The starting design was a nanobody modelled against a DUF3081 domain-containing protein from Enterobacterales, with CDR3 lying along a target strand and CDR1 and CDR2 covering a loop.

Target sequence: MAKNELLNQLISMNLPNGSYSIDCDKNESLCFMHDGFLWVVFYSERGQKTEPEYFSNEEDACDAFFLRLKKMLNIK

Starting nanobody: EVQLVESGGGVVQPGGSLRLSCAASGFTSRYKIDYWYRQAAGIERELIAAIPWDGDTKYVDSVKGRFTISRDNSENTMYLQMNSLRAEDTGLYYCARLNIERTGSTVYKLATESWGQGTLVTVSS

Here is the predicted structure of the unmutated complex.
Amino acid sequence: MAKNELLNQLISMNLPNGSYSIDCDKNESLCFMHDGFLWVVFYSERGQKTEPEYFSNEEDACDAFFLRLKKMLNIK
Amino acid sequence: EVQLVESGGGVVQPGGSLRLSCAASGFTSRYKIDYWYRQAAGIERELIAAIPWDGDTKYVDSVKGRFTISRDNSENTMYLQMNSLRAEDTGLYYCARLNIERTGSTVYKLATESWGQGTLVTVSS
């Protein structure tokens, strides 16, 4: 999905506050970021990135982020 | 283990130039990204330049046209050429290397993330 589609889906789902973060490394949340070359999806914990995945395609990163967030929150 | 060692820092007058080097040793991925960061006192470390495995360099606006990142793969060394230096360029300069491994057509996993100890650049008259 495109990044705008992802953002719209996240807003519509009324998720727990602070469960995710877009374009910012936020502690105790699933983060989606871009470093100018790659998109990265990781869980931020105690100042560290947990199980980071890197993507060369934004839509694939968005799909992976959404799936991982739903799994983390037990959402179908 | 990957080790990175910066060198070339020093004191320079405004308008001057310096060339920083970062010598790497240990594991090197085909899919690596090399970075230069800087940190002024009391400020978070900021990314200033990057060069991925394909050589398509990126810079933050504040250094564009003044700084050039490059890499010599035969020497496993990356460089930062800094020209037209300003007082606000003063800080501790770090190199970093992200070694990743391809696991799918557009997906990579982290193998190593390594940082140098930093080299001090002071721009002062």

Residues are numbered sequentially along each chain, without an antibody numbering scheme. In CDR3, T106 and Y108 made backbone hydrogen bonds with target S56 and Y54, respectively, while binder L98, I100 and Y108 gathered around Y54. Binder A50, P52 and K58 rested against target F37, and binder I33 and W53 against target L38. All structures and binding outcomes here were computed rather than measured. Each round edited the best design so far, called the reference.

## Round 1: D56F and T106Q

Predicted affinity was lower with D56F and T106Q. Binder D56 had only grazed target F37, whereas T106 had paired with target S56, packed against N57 and hydrogen-bonded to D60. Glutamine may have been too long for that arrangement, but the variant had no reliable pose to check.

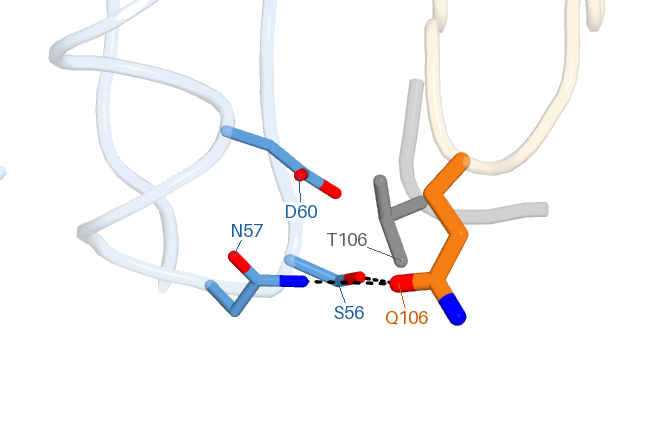
T106Q beside target S56, N57 and D60, with the old side chain gray, the new one orange and target residues blue. Each close-up shows one of several predicted models, with close polar atoms joined by dashes; the text follows the consensus of the predictions, so the two can differ.

## Round 2: K58A and T106Y

K58A with T106Y made a poorer predicted binder. Alanine removed most of a side chain that had lain against target F37, and tyrosine put a large ring where threonine had met target D60. No dependable pose emerged, and either edit could have been responsible.

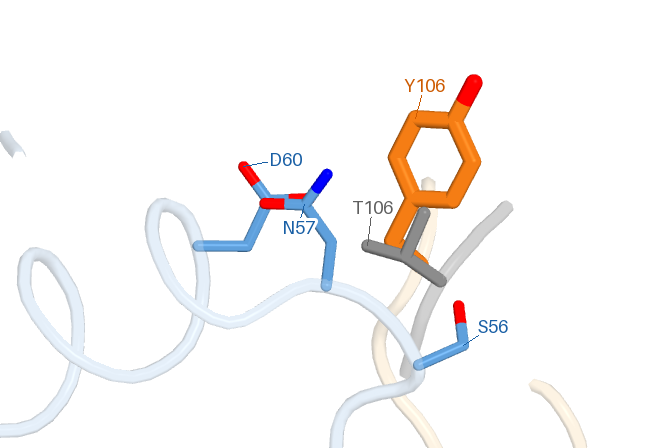
T106Y with target S56, N57 and D60.

## Round 3: K58F and S105P

K58F and S105P gave higher predicted affinity, and both were carried forward. In CDR2, F58 kept the contact with target F37 and also reached G36, while CDR3 P105 brushed target S56 as serine had. A nonpolar side chain plausibly suited the target loop better than lysine, although proline may also have helped by stiffening CDR3.

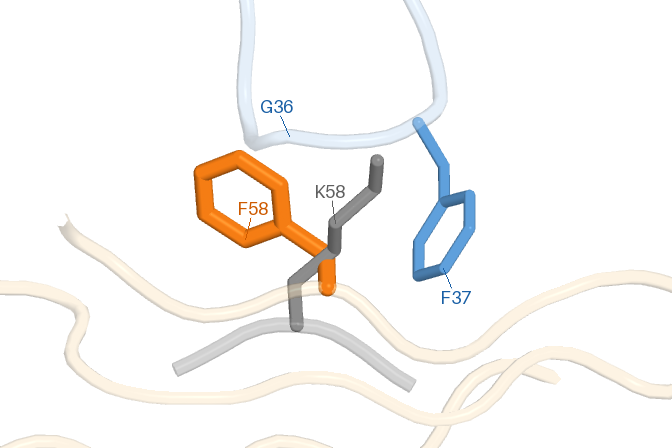
K58F beside target G36 and F37.

## Round 4: Y35L and L110K

The pair Y35L and L110K was predicted to be strongly deleterious. Leucine could not supply the hydrogen bond from binder Y35 to target D35, and lysine brought a charge where binder L110 had packed against target P52. Both were plausible costs, though the variant could not be placed with confidence.

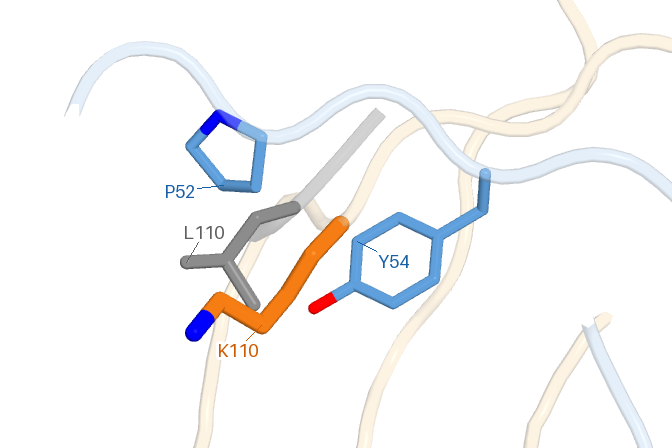
L110K near target P52 and Y54.

## Round 5: T106N and L110R

With T106N and L110R, predicted affinity was much lower. Asparagine can hydrogen-bond but lacks the shape of the threonine that had met target D60. Arginine, like lysine before it, may have been ill suited to the nonpolar ring of target P52. The new contacts remained uncertain.

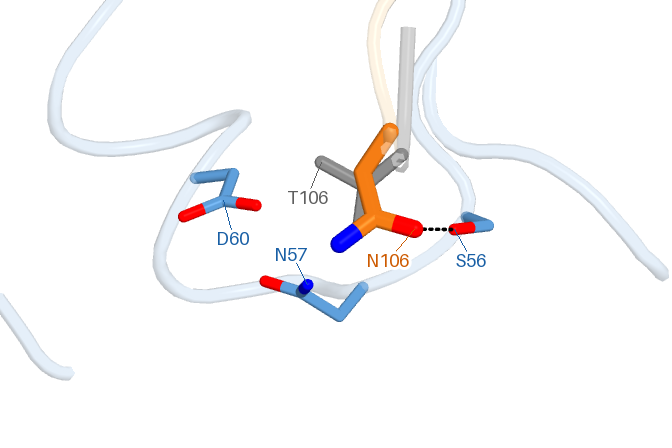
T106N with target S56, N57 and D60.

## Round 6: D56T and F58V

D56T with F58V was predicted to be neutral, so the reference stayed. Binder T56 made no consistent contact, and V58 touched target G36 but no longer F37. Target F37 also lost binder A50 and gained W53, an exchange that may have kept the loop similarly covered.

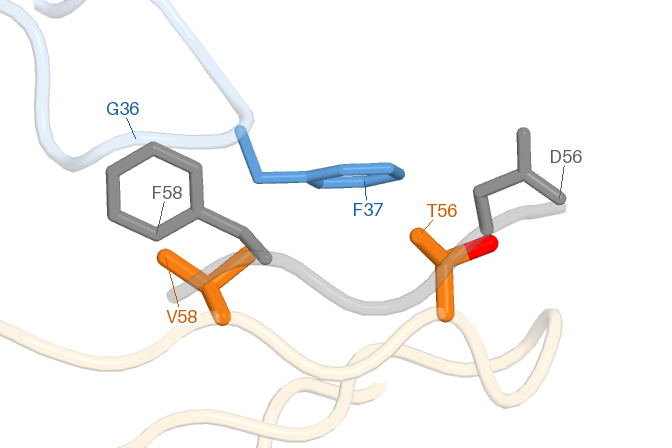
F58V and D56T near target G36 and F37.

## Round 7: L98G and L110I

L98G and L110I produced a far poorer predicted binder, without a trustworthy pose. Glycine removed a side chain from the cluster around target Y54 and may have loosened CDR3. Isoleucine preserved hydrophobicity at the position facing target P52, but its different branching could also have mattered.

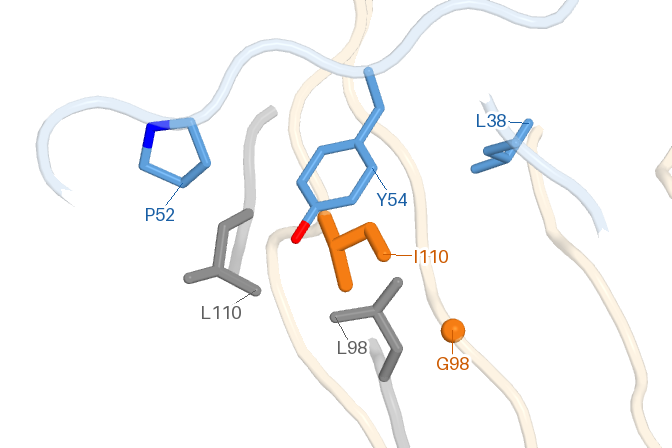
L110I and L98G with target L38, P52 and Y54.

## Round 8: L98F and T106E

L98F plus T106E lowered predicted affinity sharply. Phenylalanine might have crowded the space that leucine had filled beside target Y54, and glutamate would have brought a negative charge close to target D60. The model was too uncertain to confirm either explanation.

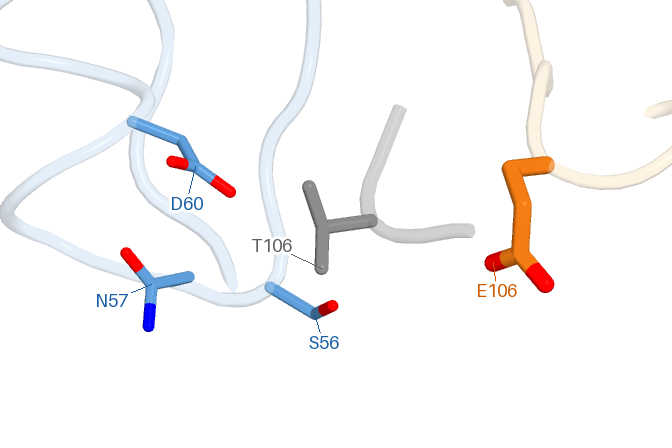
T106E laid onto the reference pose, beside target S56, N57 and D60.

## Round 9: P52F and F58M

The CDR2 edits P52F and F58M were together predicted to be highly deleterious. Both old residues had contacted target F37, and F58 had also covered G36. A bulky ring at binder position 52 may not have fitted, or flexible methionine may have packed less well, but no reliable pose resulted.

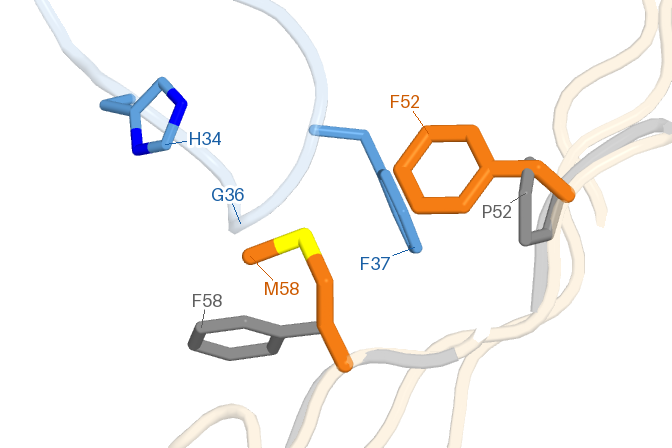
F58M and P52F laid onto the reference pose, with target H34, G36 and F37.

## Round 10: T57P and I100P

Predicted affinity was far lower after T57P and I100P. In the reference, binder T57 had only skimmed target F37, and I100 had lightly touched L38 and Y54, so contacts explained little. The prolines may have distorted the backbone, though the variant's placement was unresolved.

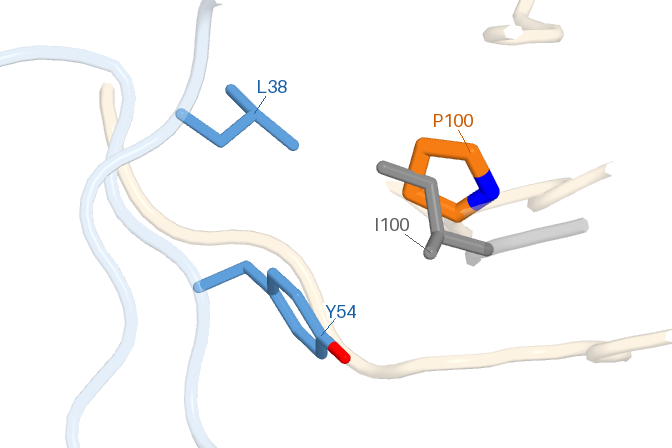
I100P near target L38 and Y54.

## Round 11: F58I and L110P

The variant carrying F58I and L110P was a much poorer predicted binder. Isoleucine kept the position facing target G36 and F37 nonpolar, whereas proline replaced the leucine against target P52 and constrained the CDR3 backbone. L110P seemed the likelier cause, but it was not tested alone and the pose was uncertain.

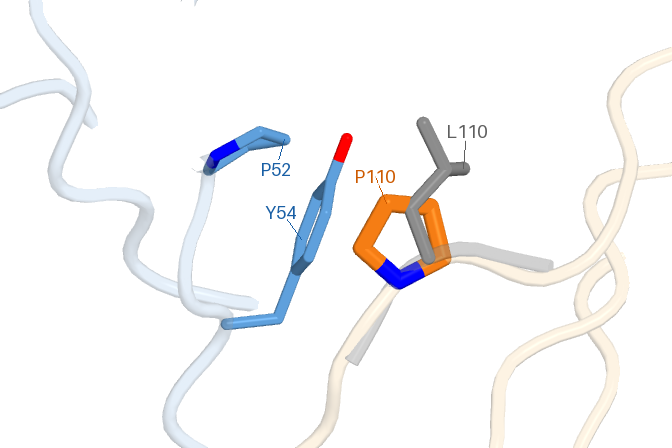
L110P near target P52 and Y54.

## Round 12: F58L and V107L

F58L and V107L yielded a better predicted binder, which became the reference. Binder L58 retained both target G36 and F37, so those contacts did not require an aromatic ring. L107 kept valine's contact with target F55 and extended to E53, suggesting that its longer reach contributed.

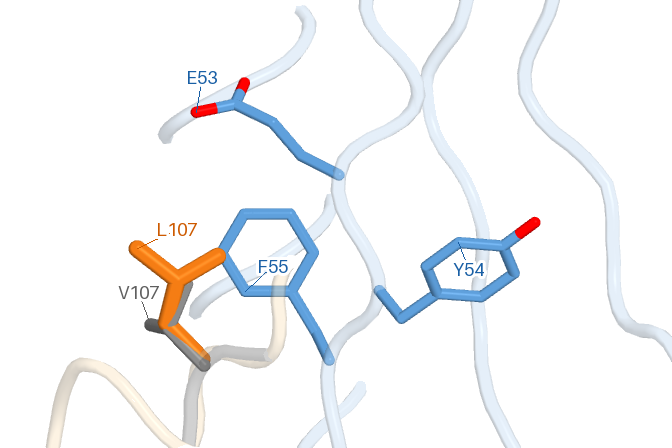
V107L beside target E53, Y54 and F55.

## Round 13: P52L and L107H

Together, P52L and L107H were predicted to be beneficial, and both were kept. Binder L52 still lay against target F37, while H107 held F55 but gave up E53. At target L38, binder W53 gained a contact and I33 lost one. The hydrogen bond from binder Y35 to target D35 disappeared, as did a salt bridge from binder K109 to target E53. These contacts did not readily explain the improvement.

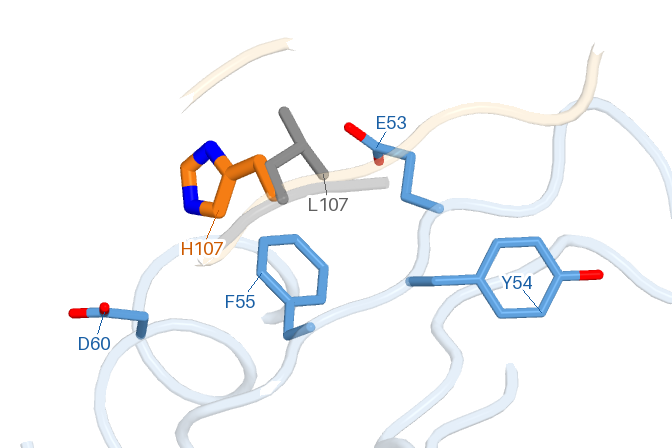
L107H with target E53, Y54, F55 and D60.

## Round 14: T106W and Y108V

T106W with Y108V left predicted affinity much lower. Both old residues had paired with the target backbone, and the variant lacked a convincing pose. Tryptophan was perhaps too large beside target N57 and D60, while valine offered less surface to target Y54.

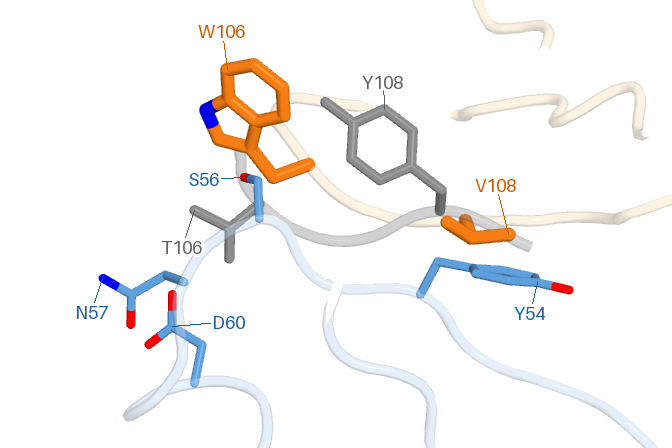
T106W and Y108V laid onto the reference pose, with target Y54, S56, N57 and D60.

## Round 15: I33A and Y108L

Combining I33A and Y108L was predicted to be strongly deleterious. Alanine shortened a CDR1 side chain that by then rested on target F37, and leucine replaced the ring against target Y54. Packing may have suffered at both patches, although the new contacts could not be established.

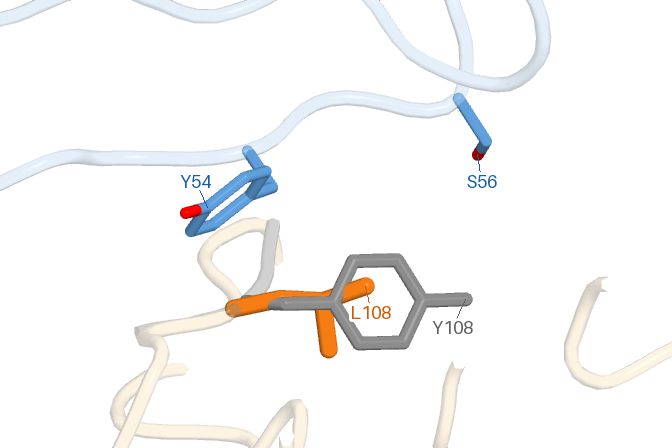
Y108L laid onto the reference pose, beside target Y54 and S56.

## Round 16: L52N and I100L

Predicted affinity was higher with L52N and I100L, and both were retained. Binder N52 stayed against target F37 despite being polar, and L100 met target Y54 as isoleucine had. The partners were unchanged, so the contacts did not reveal why the pair helped.

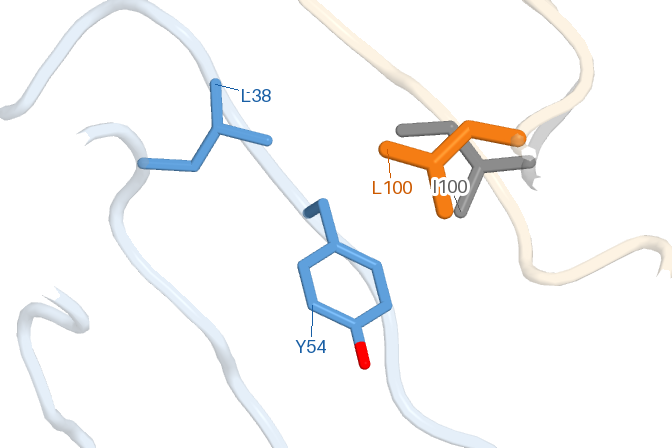
I100L near target L38 and Y54.

## What the predictions favored

The round 16 design was the best overall and a far better predicted binder than the start. It carried P52N, K58L, I100L, S105P and V107H.

Final nanobody: EVQLVESGGGVVQPGGSLRLSCAASGFTSRYKIDYWYRQAAGIERELIAAINWDGDTLYVDSVKGRFTISRDNSENTMYLQMNSLRAEDTGLYYCARLNLERTGPTHYKLATESWGQGTLVTVSS

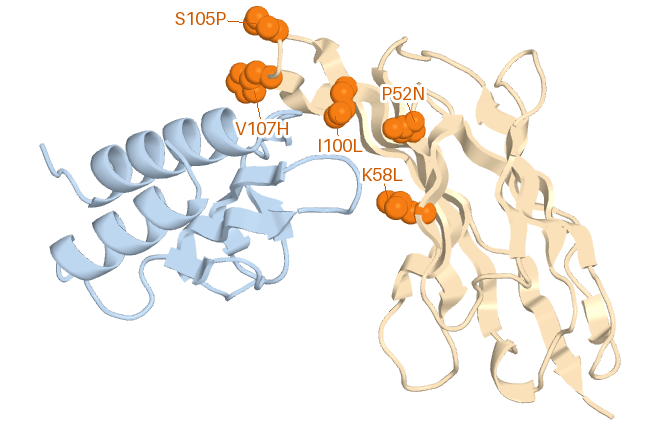
The final complex, with the target pale blue, the binder pale orange and side chains that differ from the start as orange spheres.

The predictions favored a CDR3 paired with the target backbone at Y54 and S56. That meant a small hydrogen-bonding threonine at binder 106 facing target D60, aromatic Y108 and aliphatic L98 and L100 around target Y54, and nonpolar L110 against target P52. Binder position 107 accepted several side chains against target F55, and in the final model its histidine also hydrogen-bonded to target E53.

At the target loop, the predictions favored mostly nonpolar cover, with binder I33, A50 and L58 around F37 and binder W53 on L38. Binder position 52 accommodated proline, leucine or asparagine.

They disfavored variants that replaced binder L98, T106, Y108 or L110, as well as the P52F and F58M pair and the T57P and I100P pair. Because every edit had a partner, these preferences apply most firmly to the combinations tried.